Student: How does an antibody grip a helical surface where a run of acidic side chains gives way to aromatic, amide and aliphatic ones? The target is the lichenan-specific phosphotransferase enzyme IIA component from Bacillota.

Its sequence is: MENAQPEKSQPDLEQIVFNLVLHGGNARAKAYEALDAAEAGDFTQAEKSLEEADEEFYEGHKYQNLLVQGQLEKDTTPSFLVIHAQDQLMTALAEKTLIKREISLYKRVHELEKKVR

The starting Fv is: VH: EVQLVESGGGLVQPGGSLRLSCAASGFDFSIRRMNWVRQAPGKGLEWVGEIRTSANGGTTHYAESVKGRFTISRDDSKNSLYLQMNSLKTEDTAVYYCARLFPKETEKEKKTGNNKPWGQGTTVTVSS VL: DIVMTQTPLSLSVTPGQPASISCKSSQSLLGLDGTNILNWVLQKPGQSPQRLIYEATNRASGVPDRFSGSGSGTDFTLKISRVEAEDVGVYYCMQNGFTITFGQGTKLEIK

Predicted starting complex, target first:
């Protein structure tokens, strides 16, 4: 289905917080899908899921940039809710990064198991 | 190999309409946001707009100079990106590129050494 | 929108000599993850643009190591340690935040 939905206004703070949590969660979910695929030996699916995780993380990162821009311009102290939302994106980054290394480890283990047979 | 091929350019009168297409291959188009960028004769690059993935609602963002006149759409089943241009003005005369402007290289781009995630461009001329 | 300002707008260099291009943004491009959303793009004569540098400092695949990017926040620099004839073209900095904007471009010519 063709999808075209023009953006009419910049997001407000509530929308920024929502998108940080949403895309952080989506990035995390896709990264764990990639890890599951790698554990099962399906490295083609693992690569695809990891690319999807990168796209989700980048989407969240775009909203984070708006938040940083607003703080620098306004000299405002971020609320607890904003800090929590950024933590969701940052923990997704950390988990995604570690999972990439774990997938490399599974590739090595898979190749070694073939040789031991 | 990653490829982006634009088409649909041509000569059109002011106030007219034109639809550009971009055919994508060599990567998973459905999971990538896509962009249009234009370059007027003798001028620099100007971002036209972006469309996000269908999973992210397929939302679009536009440069102020084209808002309300241009519409970006995509068809993931055909690996195609579109730019509908309405109410064309002479200042819209440019080469139009489709591009993947993701801030990192993909794993496929690294493996192939492909550093040109831009198409060859299609020329739009708006004059009477 | 974030304004990207390049200097110089034109540069004429003897082959083998270094070149340096500055790009300044109207707002910080540094994300909380420590990366800058700043790219460098080269458009050679008669060609479509190509990626040179992403995230301010990372060379794209296939880009010679004589190209280097540096800077953070609002001030960024592209350096070419030894300019070659094939480096002729227009260099753009580009920010890739919520919207996307390009600098004006720096035309590099060989003397």
């Amino acid at each position: 289905m063709e999808n075209a939905q023009p953006e009419k206004s910049q997001p407000d703070l509530e929308q920024i917080v929502f998108n940080l949590v949403l895309h952080g969660g989506n990035a995390r979910a896709k990264a764990y899908e990639a890890l599951d695929a790698a554990e099962a030996g399906d490295f083609t699916q693992a690569e695809k899921s990891l690319e999807e995780a990168d796209e989700e993380f980048y989407e969240g990162h775009k909203y984070q940039n708006l938040l940083v821009q607003g703080q620098l311009e306004k000299d405002t102290t971020p609320s607890f809710l904003v800090i929590h939302a950024q933590d969701q994106l940052m923990t997704a980054l950390a988990e995604k990064t570690l999972i990439k290394r774990e997938i490399s480890l599974y590739k090595r283990v898979h190749e070694l198991e073939k040789k031991v047979r | 190999e990653v490829q982006l091929v634009e088409s649909g350019g041509g000569l059109v009168q002011p106030g007219g309409s034109l639809r550009l297409s971009c055919a994508a291959s060599g990567f998973d188009f459905s999971i990538r946001r896509m962009n249009w960028v234009r370059q007027a004769p003798g001028k620099g690059l100007e971002w036209v707009g972006e469309i996000r993935t269908s999973a992210n609602g397929g939302t679009t963002h536009y440069a102020e100079s084209v808002k309300g006149r241009f519409t970006i759409s995509r068809d993931d089943s055909k690996n195609s990106l579109y730019l509908q241009m309405n109410s064309l003005k002479t200042e819209d005369t440019a080469v139009y590129y489709c591009a993947r402007l993701f801030p990192k290289e993909t794993e496929k781009e690294k493996k192939t050494g492909n550093n040109k995630p831009w198409g060859q461009g299609t020329t739009v001329t708006v004059s009477s | 929108d974030i304004v990207m300002t390049q200097t110089p707008l034109s540069l004429s260099v003897t082959p083998g000599q270094p070149a340096s291009i500055s790009c300044k943004s109207s707002q910080s491009l540094l994300g909380l993850d420590g990366t800058n959303i700043l790219n460098w793009v080269l458009q050679k004569p008669g060609q479509s643009p190509q990626r040179l540098i992403y995230e301010a400092t990372n060379r794209a695949s296939g880009v010679p190591d004589r190209f280097s990017g540096s800077g953070s926040g609002t001030d960024f620099t592209l350096k070419i340690s030894r300019v070659e004839a094939e480096d002729v073209g227009v260099y753009y900095c580009m920010q890739n935040g919520f919207t996307i904007t390009f600098g004006q471009g720096t035309k590099l010519e060989i003397k």

Tutor: Charged and polar groups need partners to replace the water they lose, while nonpolar ones need a close fit. All structures and outcomes here are computed, with no experiment behind them. HC and LC mark the binder's heavy and light chains, and numbering is sequential along each chain.

Student: Should HC R to M at position 33, HC T to R at 106 and LC G to D at 97 count as a gain of binding?

Tutor: No, the prediction is a loss. In the starting design, HC R33 forms salt bridges with target E55 and E59, and the LC G97 backbone hydrogen-bonds to target K62. Methionine cannot form those bridges, but the variant has no reliable pose to show which change matters.

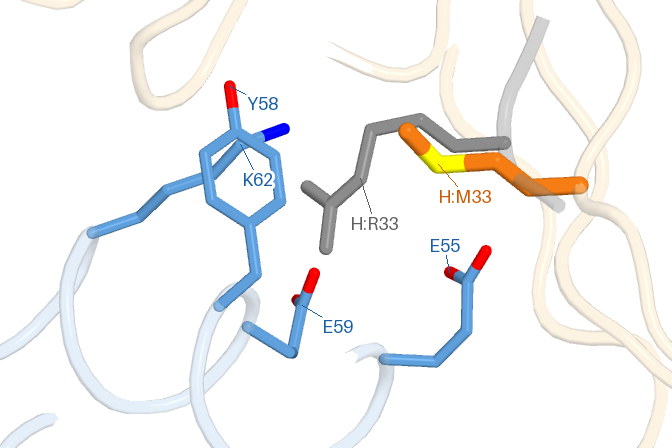
HC R to M at position 33 is shown near target E55, Y58, E59 and K62, with the old side chain gray, the new orange and the target's residues blue. In every panel, a dashed line is a polar contact in that particular model; the description keeps to bonds found in a majority of the models.

Student: How do HC D to E at position 28 and HC T to V at 106 compare with the running best?

Tutor: They probably match it, so the starting design stays. HC E28 loses the aspartate's salt bridge to target K48, and HC 106 has no steady contact either way. New packing elsewhere, including LC L32 against target H61 and L89, may compensate.

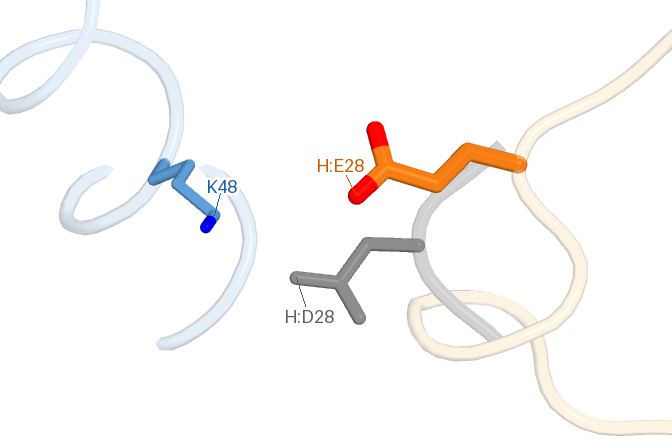
HC D to E at position 28 is shown with target K48.

Student: Do HC R to Y at position 33 and HC R to S at 52 weaken or strengthen the association?

Tutor: They strengthen it in the model, and both carry forward. HC Y33 rests against target E59, while HC S52 has no steady partner. Both arginines' salt bridges vanish, so the gain is hard to explain locally. It may come from HC R32 now pairing with target E55, and from new hydrogen bonds to target N26 and E51.

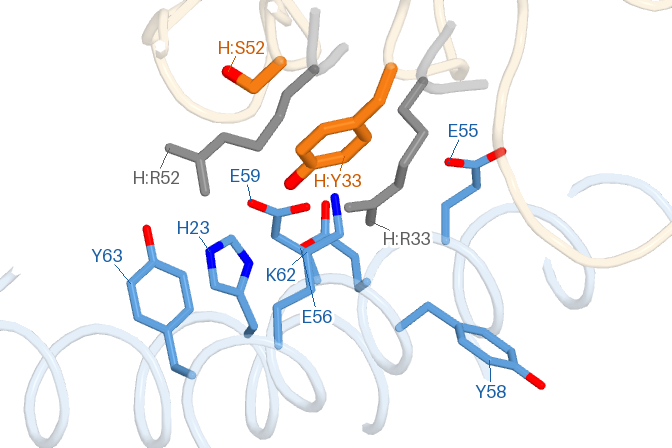
HC R to Y at position 33 and R to S at 52 appear with target E55, Y58, E59 and K62.

Student: Would HC K to E at position 104 with LC D to Y at 33 bind better or worse?

Tutor: Far worse, by prediction. In the running best, HC K104 touches target Y58 but lies near the like charges of target K96 and K100, and LC D33 touches target L93. The variant cannot be placed with confidence, so the cause stays open.

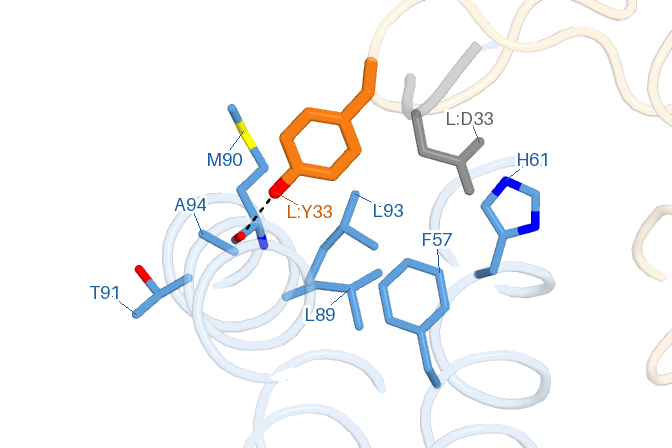
LC D to Y at position 33 is shown among target F57, H61, M90 and L93.

Student: Is binding gained with HC I to Y at position 31, HC R to D at 32 and LC D to M at 33?

Tutor: No, a large loss is predicted, with no dependable pose. HC I31 had packed against target K48 and E52, and HC R32 had bridged target E51 and E55. Aspartate beside those glutamates plausibly repels them, though the other changes may contribute.

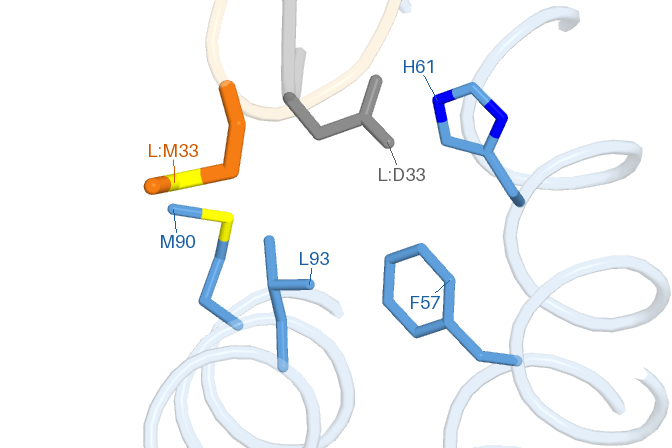
LC D to M at position 33 appears beside target F57, H61, M90 and L93.

Student: How do you rate HC Y to R at position 33 with LC G to E at 97?

Tutor: It probably ties with the running best, and is not kept. HC R33 recovers its salt bridges to target E55 and E59, and LC E97 hydrogen-bonds to target N65. The arginine also nears positive target K62, but the contacts do not clearly explain the tie.

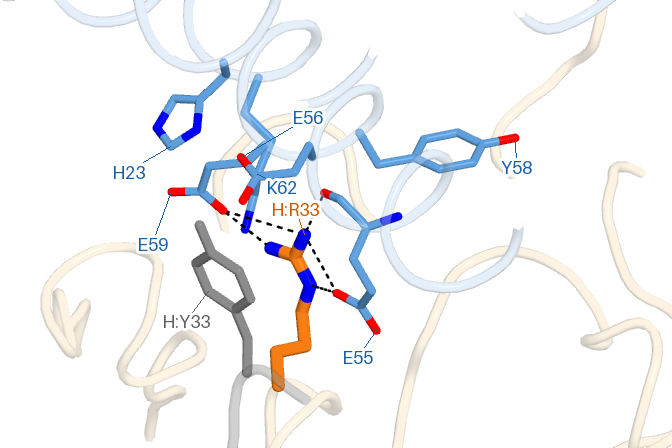
HC Y to R at position 33 is drawn with target E55, E59 and K62.

Student: Does HC Y to R at position 33 with LC Q to K at 27 loosen or tighten the association?

Tutor: It is predicted to tighten it, giving a new running best. HC R33 bridges the same glutamates and leans on target Y58. LC K27 still packs against target Q69, trading a hydrogen bond there for a salt bridge to target E73. Since the same arginine only tied before, the accompanying LC change seems to matter.

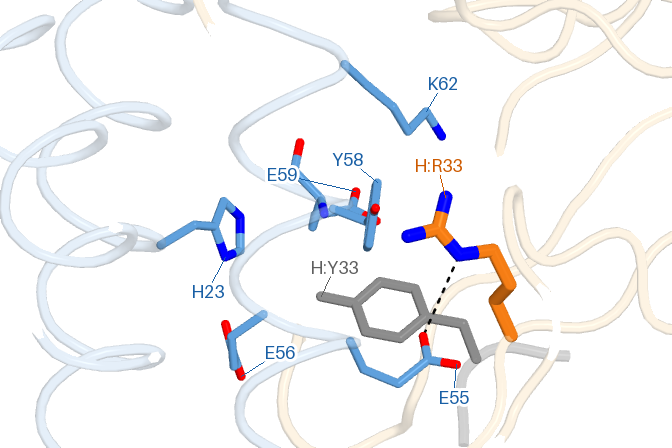
HC Y to R at position 33 is shown near target E55, Y58 and E59.

Student: Would LC L to A at position 32, D to H at 33 and E to L at 55 bind better or worse?

Tutor: Neither; computed binding is about the same, and the running best stands. LC A32 only grazes target Q64, V68 and Q86, where leucine packed, and LC L55 loses a hydrogen bond to target Y58. LC H33 extends packing to target M90 and L93, perhaps offsetting those losses.

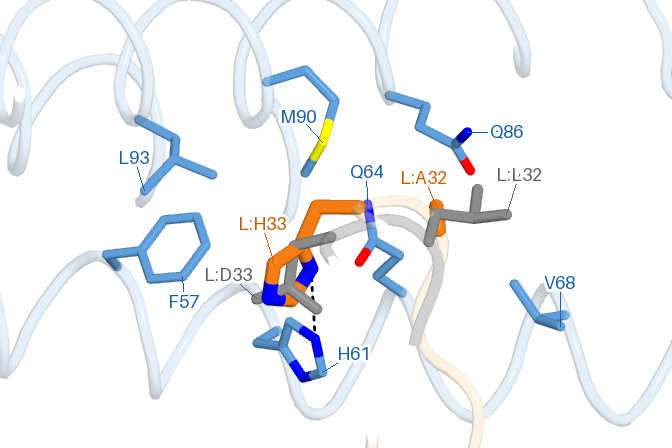
LC D to H at position 33 and L to A at 32 appear with target H61, Q64, V68, Q86, M90 and L93.

Student: Do HC S to K at position 52, LC L to F at 32 and LC I to D at 37 make a gain-of-binding variant?

Tutor: Yes, predicted binding improves, and all three are kept. HC K52 forms a salt bridge with target E59, which serine hardly reached. LC F32 lays a ring over target Q64, V68 and Q86, leucine's former partners. LC D37 hydrogen-bonds to target H61 and N65, as an isoleucine side chain cannot. Any of these could contribute.

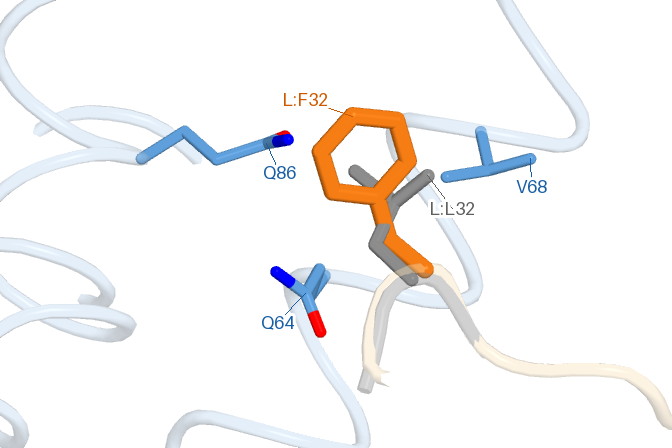
LC L to F at position 32 is shown against target Q64, V68 and Q86.

Student: What is the effect of HC N to K at position 114, LC K to Q at 27 and LC D to Y at 33?

Tutor: The variant probably underperforms the running best. LC Y33 packs against target F57, H61 and M90, but LC N96 loses its backbone hydrogen bond to target Y58, and LC F98 shifts off target N65 and Q69. The other changed positions make little contact either way, so the cost may lie in that rearrangement.

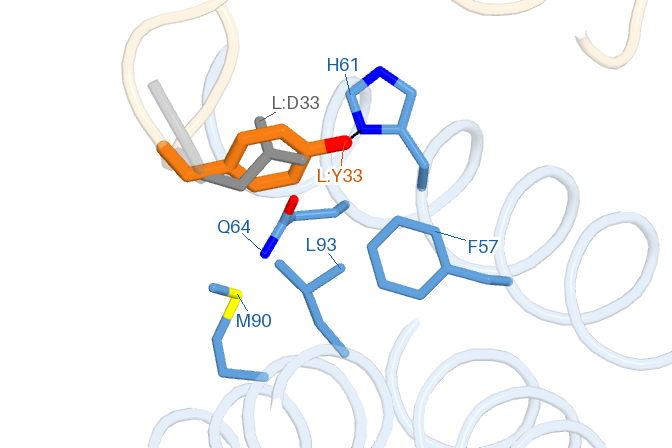
LC D to Y at position 33 is drawn with target F57, H61, Q64, M90 and L93.

Student: Is the association weaker or stronger with HC K to E at position 108, LC G to A at 31 and LC N to Q at 96?

Tutor: Weaker, the model suggests. Backbone hydrogen bonds from LC 96 to target Y58 and LC G97 to target N65 disappear, while LC A31 adds little contact. HC E108 brings negative charge near target E47 and E51, which may also hurt, although it only brushes them.

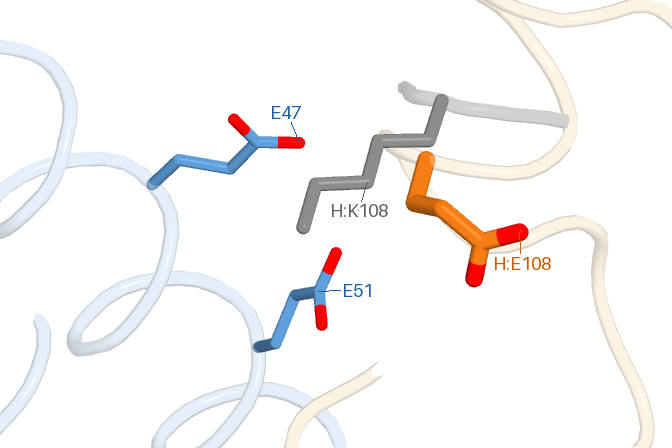
HC K to E at position 108 appears near target E47 and E51.

Student: Would HC R to P at position 33, HC K to S at 52 and LC F to L at 32 bind better or worse?

Tutor: Worse binding is expected. The HC changes remove salt bridges to target E55 and E59, and LC L32 no longer packs against target Q86. Tyrosine and serine did well earlier without those bridges, so proline's poor contact or the smaller LC residue may matter as much as charge.

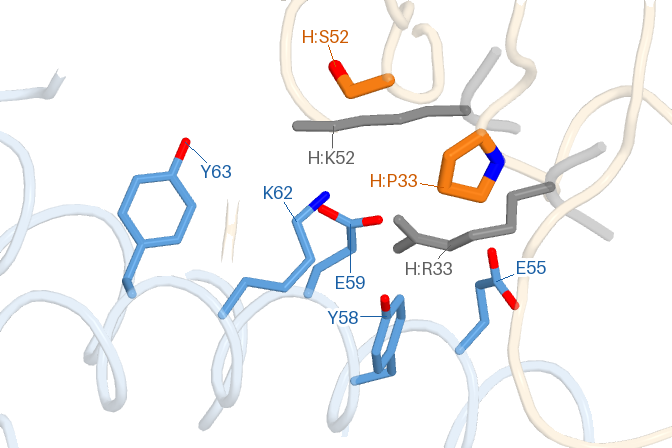
HC R to P at position 33 and K to S at 52 are shown with target E55, Y58 and E59.

Student: Should HC D to T at position 28, HC K to E at 104 and LC D to Y at 33 be considered a gain?

Tutor: Yes, modelled binding rises, and this becomes the running best. Where aspartate touched only target L93, LC Y33 covers target F57, H61, M90 and L93 and hydrogen-bonds to H61. HC T28 gives up the salt bridge to target K48, and HC E104 has no steady contact. The changes at HC 104 and LC 33 fared very badly together before, so their value apparently depends on HC T28 or the changes adopted since.

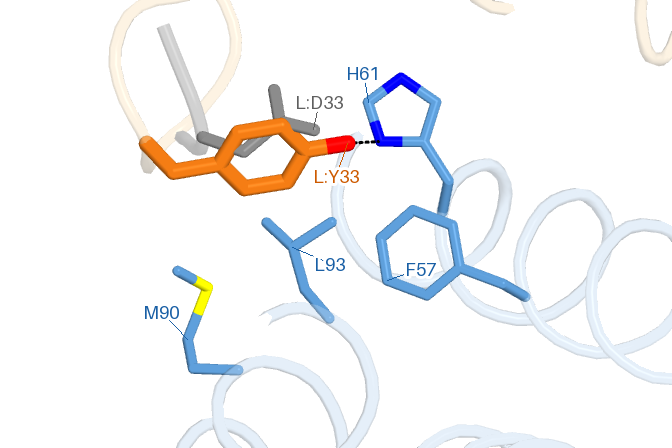
LC D to Y at position 33 appears among target F57, H61, M90 and L93.

Student: How does HC P to N at position 103 with LC D to Y at 37 compare?

Tutor: It probably falls far below the running best, and no trustworthy pose emerges. HC P103 had packed against target D54, E55 and Y58, and LC D37 had hydrogen-bonded to target H61 and N65. Losing proline may loosen the loop, and tyrosine may crowd that polar site.

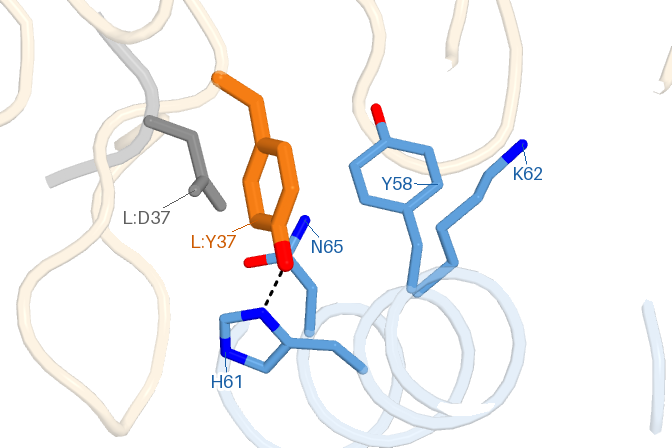
LC D to Y at position 37 is shown near target Y58, H61, K62 and N65.

Student: Do LC F to L at position 32 and LC D to S at 37 weaken or strengthen binding?

Tutor: They are predicted to weaken it. LC L32 holds target Q64 but loses V68 and Q86, and LC S37 drops the hydrogen bonds to target H61 and N65. Both smaller side chains seem to fall short of their partners.

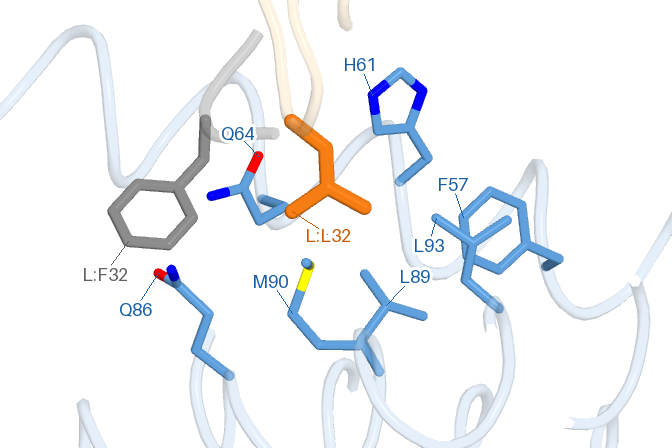
LC F to L at position 32 is drawn with target H61, Q64, Q86 and L89.

Student: Would HC I to Y at position 31, HC F to L at 102 and LC G to R at 97 bind better or worse?

Tutor: Much worse, by prediction, with no settled pose. HC I31 had nestled against target K48, E51 and E52, HC F102 had touched target Y58, and the LC G97 backbone had hydrogen-bonded to target N65. Added bulk or the lost ring could be responsible.

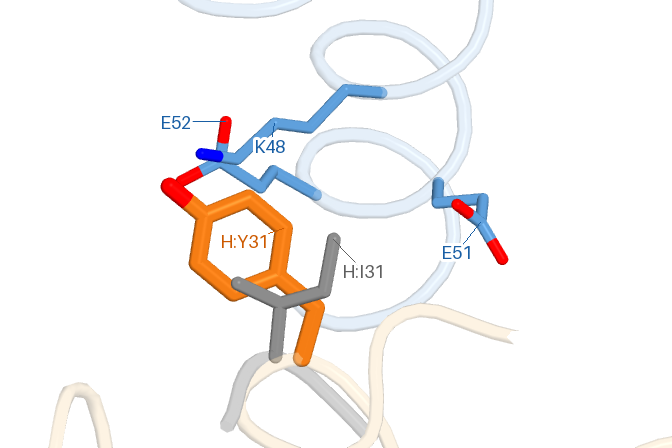
HC I to Y at position 31, laid onto the earlier design's pose, is shown with target K48, E51 and E52.

Student: Which design is best overall?

Tutor: The one that differs from the start by HC T28, K52 and E104 and LC K27, F32, Y33 and D37. Its predicted binding is far better, and its interface is modelled with confidence.

Its sequence is: VH: EVQLVESGGGLVQPGGSLRLSCAASGFTFSIRRMNWVRQAPGKGLEWVGEIKTSANGGTTHYAESVKGRFTISRDDSKNSLYLQMNSLKTEDTAVYYCARLFPEETEKEKKTGNNKPWGQGTTVTVSS VL: DIVMTQTPLSLSVTPGQPASISCKSSKSLLGFYGTNDLNWVLQKPGQSPQRLIYEATNRASGVPDRFSGSGSGTDFTLKISRVEAEDVGVYYCMQNGFTITFGQGTKLEIK

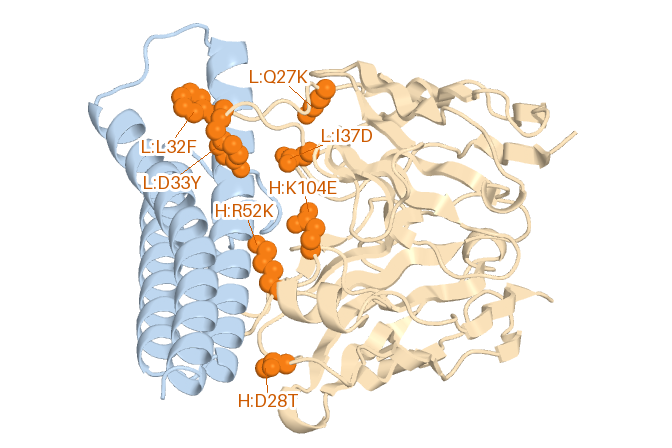
The whole final complex shows the target in pale blue and the binder in pale orange, with side chains that differ from the start as orange spheres.

Student: What does this target want from a binder?

Tutor: The predictions favor positive side chains at HC 32, 33 and 52, facing target E51, E55 and E59, although tyrosine at HC 33 with serine at 52 is also workable. Alongside them, nonpolar HC I31, F102 and P103 pack along the helix from target K48 to Y58. On the LC, the favored set is an aromatic ring at 32 against target Q64, V68 and Q86, aspartate at 37 for target H61 and N65, and, depending on the other residues present, tyrosine at 33 over target F57, M90 and L93.

They disfavor variants with an acid at HC 32, tyrosine at HC 31 or LC 37, methionine or proline at HC 33, or smaller side chains at both LC 32 and 37. Each of those changes comes bundled with others, so the warnings apply most firmly to the combinations.